Student: The target is a bacterial integron gene cassette protein: MKKRVESAIRLILENIGEGWFIILEEPDTEKFVQFAYDEDTGLIFDLPFQALDEDELVRARQVLGEAGVGDEVASIFDSPDGEAIGEQRSFNSMVGSDVEQAVDLVHRVFTYVYGFDDKTRFNVTISC

The starting nanobody, numbered sequentially along its chain, is: AVQLQASGGGFVQPGGSLRLSCAASGFTFSSYDMGWFRQAPGKEREFVSYISPKGRNTYYEDSVKGRFTISRDNSKNTVYLQMNSLRAEDTATYYCAALKYGPLGRLVVEYWGQGTQVTVSS

The predicted pose of the binder on its target:
Amino acid sequence: MKKRVESAIRLILENIGEGWFIILEEPDTEKFVQFAYDEDTGLIFDLPFQALDEDELVRARQVLGEAGVGDEVASIFDSPDGEAIGEQRSFNSMVGSDVEQAVDLVHRVFTYVYGFDDKTRFNVTISC
Amino acid sequence: AVQLQASGGGFVQPGGSLRLSCAASGFTFSSYDMGWFRQAPGKEREFVSYISPKGRNTYYEDSVKGRFTISRDNSKNTVYLQMNSLRAEDTATYYCAALKYGPLGRLVVEYWGQGTQVTVSS
């Protein structure tokens, strides 16, 4: 698992642009984590609450909290350049170019929040 | 042309139930996240509920959690909102929306439906 995640993140960093984002998703459960890319800060880890059930949320607070990642308010927008029309919460952390930290955060969520094992497959989607 | 046609609104007494439906056409419904929003008179539109493309994940605003249930039937291109234990403060125009992740991975409404009125009064 970690090796496949690392390879995906390294390949993405070589090809990613401003405002792009990456989704790592198990397609049958639709459980995922994502990274946004900002030119000034690099990778930004993001785990929105809408991906989590109640038990997963409790586990996520614990395992991500141990890594120094808390939750914060995010907005839902009425169009790409529009106004905020709702709130959601997400676990969010600036990772920059620290691939080891990016891999560690994905591993924490996949293993301890979602209960995935080393044989669990996931898709990588890049969106610009 | 994209259409999201919401229906099932009406008048109901407190404690009652309603089921909203939203029929979609003009886009690949099964590839979109879907949501319900509502707007009470004189208030801003607010998020109510979310469902993932295959329906594996749902999410609810705290004020409706345990009372409302979102579901979808991709064979009918339809998303539903079952509303139970309705309260006066649930009175609003309810809108369905097709959602997509936009810049920086933020959730964004791509298509809005027409609203359906829900009125809860004694």
């Amino acid at each position: 698992m970690k090796k496949r995640v690392e390879s995906a993140i390294r390949l993405i960093l070589e090809n990613i642009g401003e405002g792009w984002f990456i989704i790592l998703e198990e397609p049958d459960t639709e459980k995922f984590v994502q990274f946004a890319y900002d030119e000034d800060t690099g990778l930004i880890f993001d785990l929105p609450f809408q991906a989590l059930d109640e038990d997963e949320l409790v586990r996520a607070r614990q395992v991500l909290g141990e890594a120094g990642v808390g939750d914060e308010v995010a907005s839902i927008f009425d169009s790409p350049d529009g106004e905020a029309i709702g709130e959601q919460r997400s676990f969010n952390s600036m990772v920059g170019s620290d691939v080891e930290q990016a891999v560690d955060l994905v591993h924490r969520v996949f293993t301890y929040v979602y209960g995935f094992d080393d044989k669990t497959r996931f898709n990588v989607t890049i969106s610009c | 042309a994209v259409q999201l046609q919401a229906s099932g609104g009406g008048f109901v007494q407190p404690g009652g139930s309603l089921r909203l439906s939203c029929a979609a056409s003009g886009f690949t419904f099964s590839s979109y996240d879907m949501g319900w929003f509502r707007q009470a008179p004189g208030k801003e539109r607010e998020f109510v509920s979310y469902i993932s493309p295959k329906g594996r994940n749902t999410y609810y605003e705290d004020s409706v959690k345990g009372r409302f249930t979102i579901s979808r039937d991709n064979s009918k291109n339809t998303v539903y909102l079952q509303m139970n234990s309705l309260r006066a403060e649930d009175t609003a125009t309810y809108y369905c929306a097709a959602l997509k992740y936009g810049p920086l991975g933020r959730l964004v409404v791509e298509y809005w439906g027409q609203g359906t009125q829900v009125t809860v009064s004694s």

Tutor: Every structure and binding outcome here comes from a prediction, not a measurement.

Student: Does binding get worse or better with R106E in the binder?

Tutor: Most likely neither, by the prediction. Arginine and glutamate at this CDR3 position both rest against target Phe77, which suggests that charge matters little here. A salt bridge from binder Lys65 to target Glu54 disappears at no evident cost. The starting design remains the incumbent.

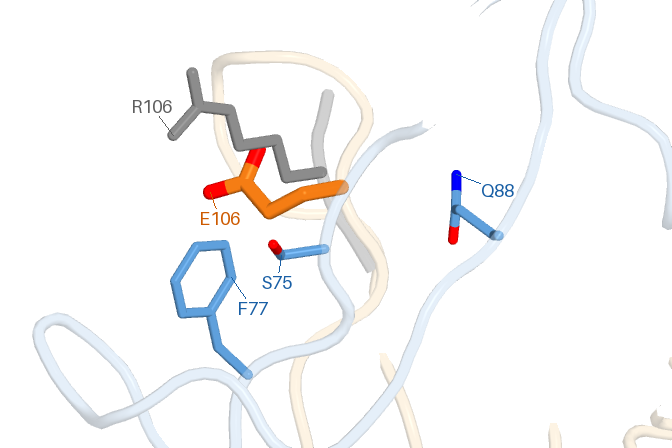
R106E is shown with the old side chain in gray, the new one in orange, and target Ser75, Phe77 and Gln88 in blue. Dashes in these pictures mark polar contacts in a single prediction; some don't hold up in repeat predictions, and the text doesn't count them.

Student: How do Y101S and V109Y together change affinity?

Tutor: They lower predicted affinity sharply. In the incumbent's CDR3, Tyr101 touches target Phe21 and Phe32 and hydrogen-bonds to Gln50, while binder Val109 pairs its backbone with target Phe77 and touches Asp78. The new design cannot be placed reliably, and neither substitution can be blamed alone.

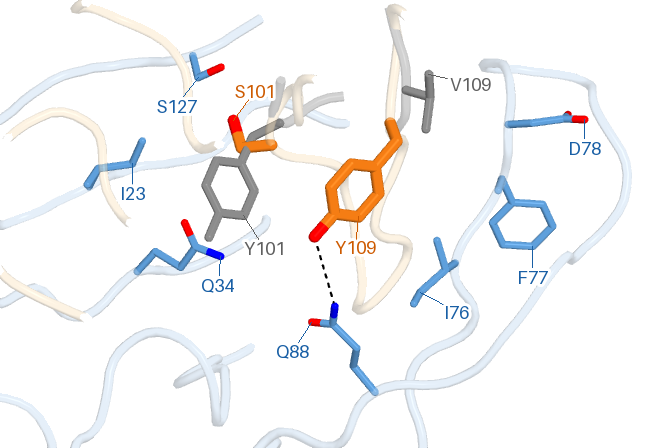
Y101S and V109Y are shown with target residues including Ile23, Gln34, Phe77 and Asp78.

Student: Does the R106H design outperform the incumbent?

Tutor: No, they are predicted to perform alike. Histidine lies against target Phe77 just as arginine does, so this contact seems to accept quite different side chains.

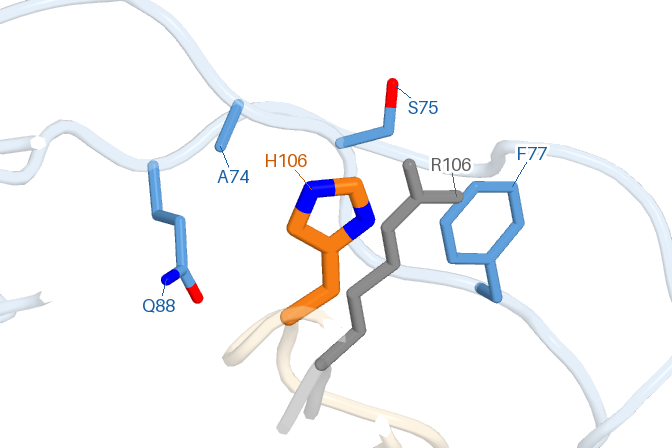
R106H is shown with target Ala74, Ser75, Phe77 and Gln88.

Student: Claim: the R56Y design binds better than the incumbent. Agree or disagree?

Tutor: Disagree; it is predicted to bind worse. Arg56 in CDR2 hydrogen-bonds to the backbone of target Asp28. Tyrosine keeps the contacts with target Thr29 and Glu30 but merely leans on Asp28. Losing that bond, and a positive charge beside an acidic loop, may explain the drop.

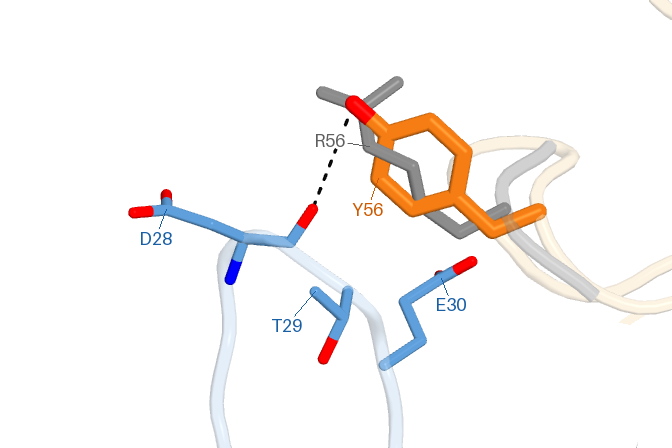
R56Y is shown with target Asp28, Thr29 and Glu30.

Student: Is the K54N design going to bind worse?

Tutor: Yes, far worse in the prediction. Binder Lys54 hydrogen-bonds to the backbone of target Pro27 and lies along Glu30. With asparagine, no dependable binding arrangement emerges. Plausibly this acidic loop needs lysine's reach and charge.

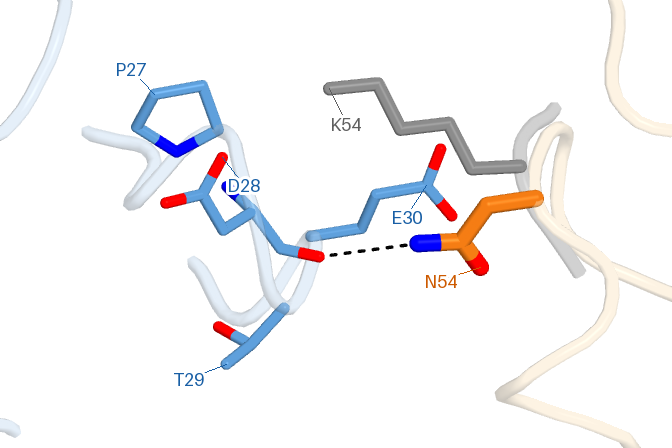
K54N is shown with target Pro27, Asp28, Thr29 and Glu30.

Student: Would the S52T design outcompete the incumbent?

Tutor: No, it would be expected to lose. Serine and threonine at this CDR2 position both hydrogen-bond to target Glu30, so the contacts don't explain the loss. The extra methyl group may simply fit less comfortably.

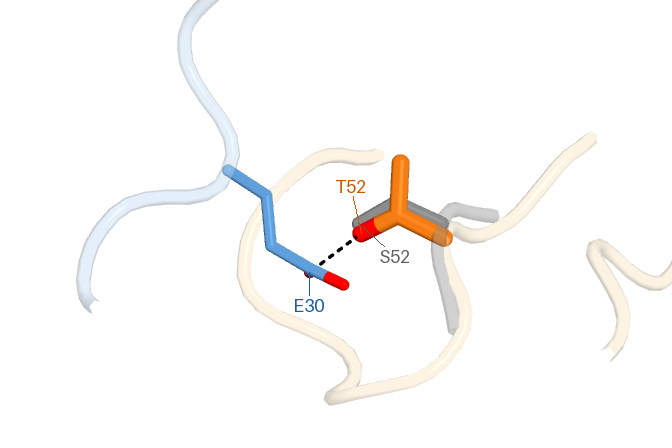
S52T is shown with target Glu30.

Student: Does binding get worse or better with Y59K?

Tutor: Neither, as modelled. Tyr59 in CDR2 sits against target Phe49 and Gln50. Lysine keeps the Gln50 contact and hydrogen-bonds to the backbone of target Phe49 and Leu52, while binder Lys65 loses its salt bridge. New hydrogen bonds need not bring a net gain.

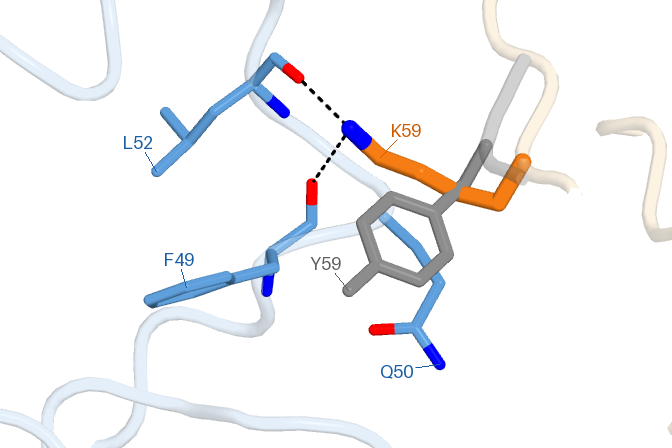
Y59K is shown with target Phe49, Gln50 and Leu52.

Student: How do T58K and P103L change affinity?

Tutor: They leave predicted affinity about unchanged. Binder position 58 only grazes target Gln50 with either side chain. In CDR3, Leu103 meets target Gly19 more fully than proline does, and binder Arg45 replaces Phe37 against target Ile85. The starting design is still the incumbent.

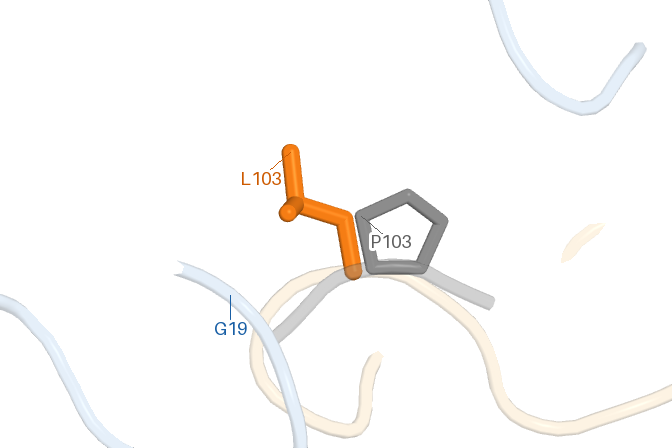
P103L is shown with target Gly19.

Student: Does the Y59L design outperform the incumbent?

Tutor: Yes, it is predicted to, and it becomes the incumbent. Leucine stays against target Gln50 but gives up tyrosine's contact with Phe49. In the binder's framework, Arg45 gains target Ile85, Phe37 loses target Ile76, and Lys65 loses its salt bridge. A compact nonpolar side chain may fit better beside Gln50, though the contacts offer no clear explanation.

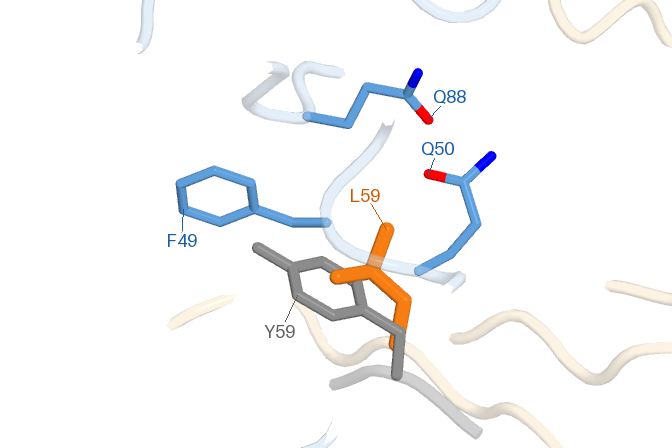
Y59L is shown with target Phe49, Gln50 and Gln88.

Student: Claim: adding G102D makes a better binder. Agree or disagree?

Tutor: Disagree; computed binding is worse. Binder Gly102 only skims target Phe21, and aspartate adds little beyond a glancing contact with target Pro80. Meanwhile, binder Tyr101 loses target Phe32. Perhaps CDR3 needs glycine's flexibility here, or pays for a charge with no partner.

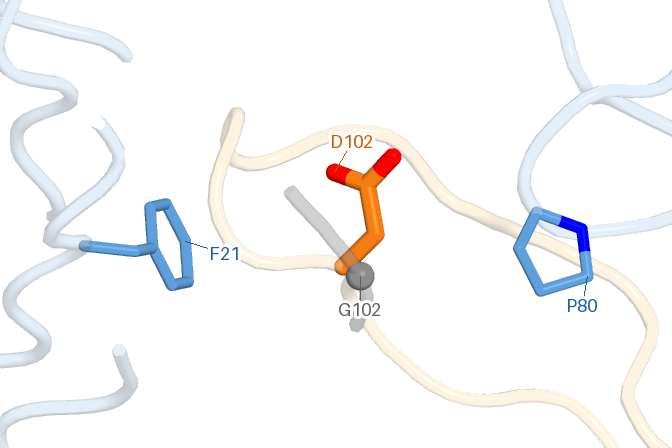
G102D is shown with target Phe21 and Pro80.

Student: Would the L107R design outcompete the incumbent?

Tutor: No, it is predicted to lose by a wide margin. Binder Leu107 nestles against target Ile76 and pairs its backbone with Phe77. The arginine design has no trustworthy placement, but a charged group probably suits this nonpolar spot poorly.

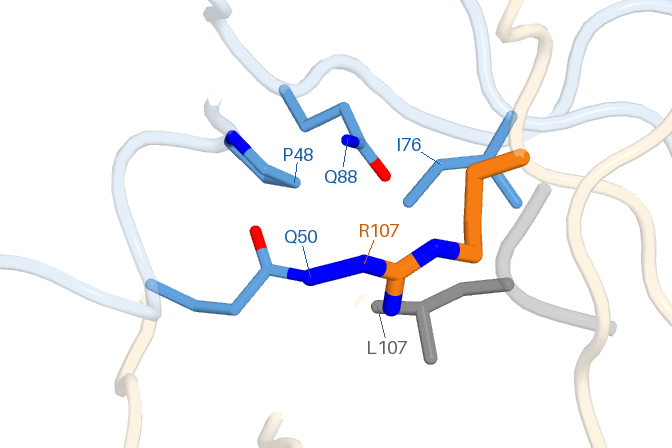
L107R is shown with target Pro48, Gln50, Ile76 and Gln88.

Student: Is the design with N57Y and V109I going to bind worse?

Tutor: Yes, the prediction is far worse. Binder Asn57 hydrogen-bonds to target Lys31 and the backbone of Glu30, and touches Gln50 and Ala51. Binder Val109 pairs with the backbone of target Phe77. A bulky tyrosine might disrupt the asparagine's bonds, but the new arrangement is too uncertain to read, and the two effects cannot be separated.

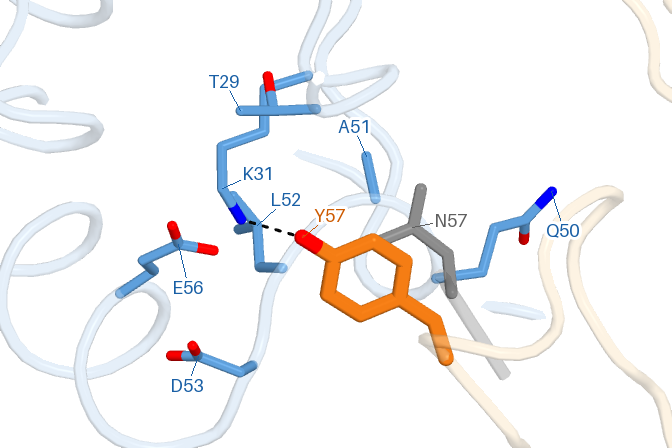
N57Y is shown with target residues including Thr29, Lys31, Gln50 and Ala51.

Student: Does binding get worse or better with L59T and V108M?

Tutor: Worse, by the prediction. Binder Thr59 hardly reaches target Gln50, where leucine makes good contact. In CDR3, Val108 touches target Phe77, Ser79 and Pro80, whereas methionine here keeps only Pro80. Binder Phe37 regains target Ile76, evidently without making up the difference. Either substitution could be responsible, and the Y59L design stays the incumbent.

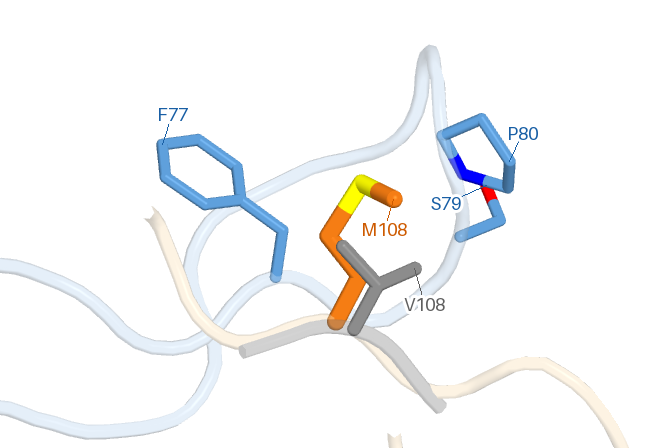
V108M is shown with target Phe77, Ser79 and Pro80.

Student: How do P53R and V108M change affinity?

Tutor: They raise predicted affinity, and both join Y59L in the incumbent. Pro53 in CDR2 scarcely meets target Glu30, while arginine forms salt bridges with target Glu25 and Glu30 and bonds to Glu30 through its own backbone. Met108 this time keeps valine's contacts with target Phe77, Ser79 and Pro80.

Among other shifts, binder Asn57 gains a hydrogen bond to the backbone of target Thr29, though binder Asp33 now sits near the like charge of Glu30. The salt bridges are a tempting explanation, but without P53R alone the credit belongs to the pair.

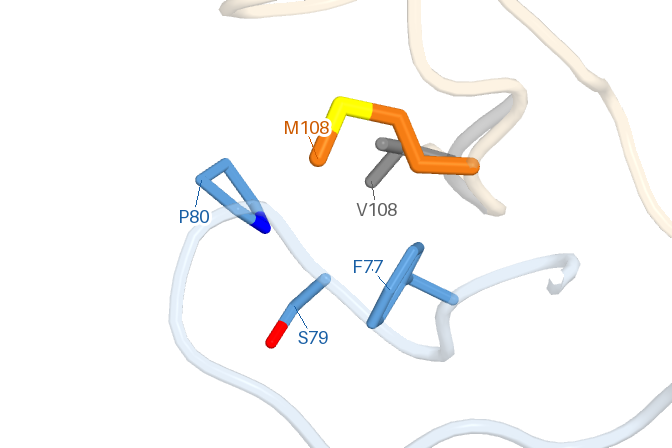
V108M is shown beside target Phe77, Ser79 and Pro80.

Student: Does the G105D design outperform the incumbent?

Tutor: No, it is predicted to underperform badly. Binder Gly105 hydrogen-bonds through its backbone to target Gln34. Aspartate loses that bond and presses against target Phe21, Gln34, Ala36 and Asp46, while binder Leu104 loses target Gly19 and Ala36. Crowding and repulsion from Asp46 are plausible causes, so touching more of the target is no guarantee of a better fit.

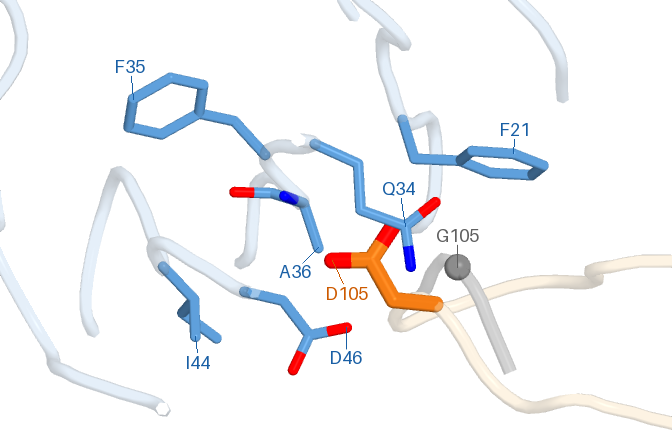
G105D is shown with target residues including Phe21, Gln34, Ala36 and Asp46.

Student: Claim: the Y101T design binds better than the incumbent. Agree or disagree?

Tutor: Agree, it is predicted to bind better, and Y101T is carried forward. Threonine keeps the hydrogen bond to target Gln50 while giving up the ring's contacts with target Phe21, Ile23 and Phe32.

Its neighbours change partners too. Binder Tyr50 now hydrogen-bonds to target Gln50, the backbone of Gly102 takes over from Gly105 in bonding to target Gln34, and binder Pro103 settles against target Phe21, although Leu104 lets go of target Gly19. The smaller side chain may let CDR3 seat itself better. Serine is small as well, but its poor result comes paired with V109Y and says little about this position alone.

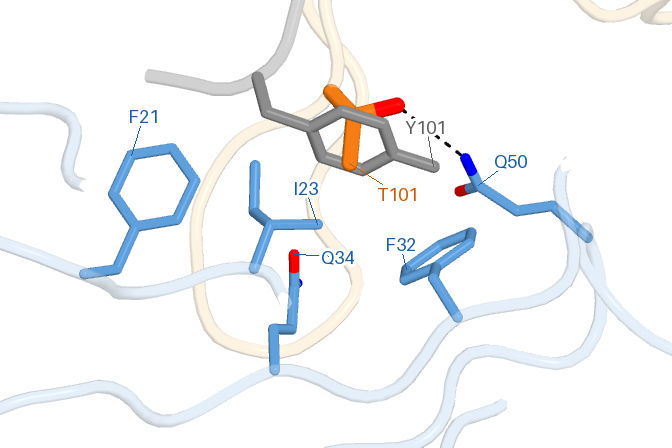
Y101T is shown with target Phe21, Ile23, Phe32, Gln34 and Gln50.

Student: Would a design with S52R and G105I outcompete the incumbent?

Tutor: No, it is expected to lose heavily. In the incumbent, Ser52 hydrogen-bonds to target Glu30, and the backbone of Gly105 bonds to target Asp46 and Gln88. The new design finds no convincing position on the target. Both sites may lack room, which would fit S52T and G105D, but neither substitution is isolated here.

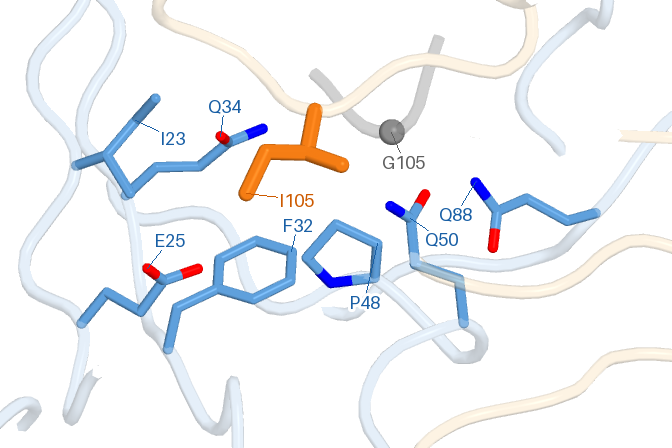
G105I is shown laid onto the incumbent's pose, with target residues including Gln34, Pro48, Gln50 and Gln88.

Student: Which design ranks best overall?

Tutor: The one carrying P53R, Y59L, Y101T and V108M. It is predicted to bind far better than the start, with a confidently modelled interface. Its sequence is: AVQLQASGGGFVQPGGSLRLSCAASGFTFSSYDMGWFRQAPGKEREFVSYISRKGRNTLYEDSVKGRFTISRDNSKNTVYLQMNSLRAEDTATYYCAALKTGPLGRLMVEYWGQGTQVTVSS

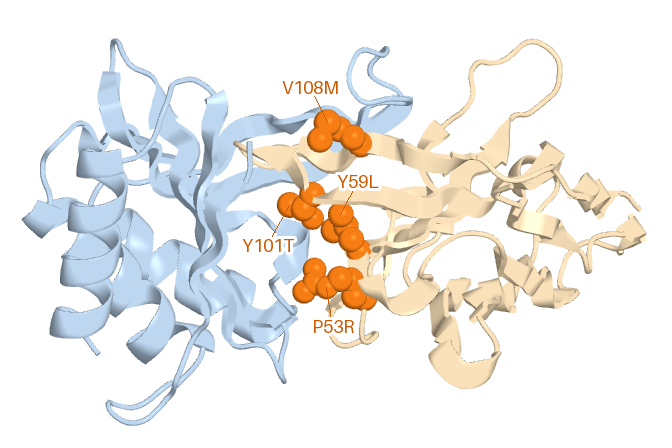
The final complex is shown with the target in pale blue, the binder in pale orange, and the side chains that differ from the start as orange spheres.

Student: What does this target want from a binder?

Tutor: The predictions favor a CDR2 that meets the target's acidic stretch from Glu25 to Glu30 with long, positive side chains at 53, 54 and 56, supported by the small, polar Ser52 and Asn57. Around target Gln50, they favor leucine at binder position 59 and hydrogen bonds from Tyr50 and a compact Thr101.

In CDR3, they favor backbone pairing of Leu107 and Val109 with the target strand at Phe77, and nonpolar side chains from 107 to 109. The binder's framework aromatics Phe37, Phe47 and Trp112 between them cover target Ile76, Asp78 and Ile85. Binder position 106 tolerates varied chemistry, as 58 and 103 appear to.

The predictions argue against added bulk at binder position 52, asparagine at 54, tyrosine at 56 and arginine at 107. They also favor keeping the glycines at 102 and 105, and especially keeping an acidic side chain at 105 away from target Asp46.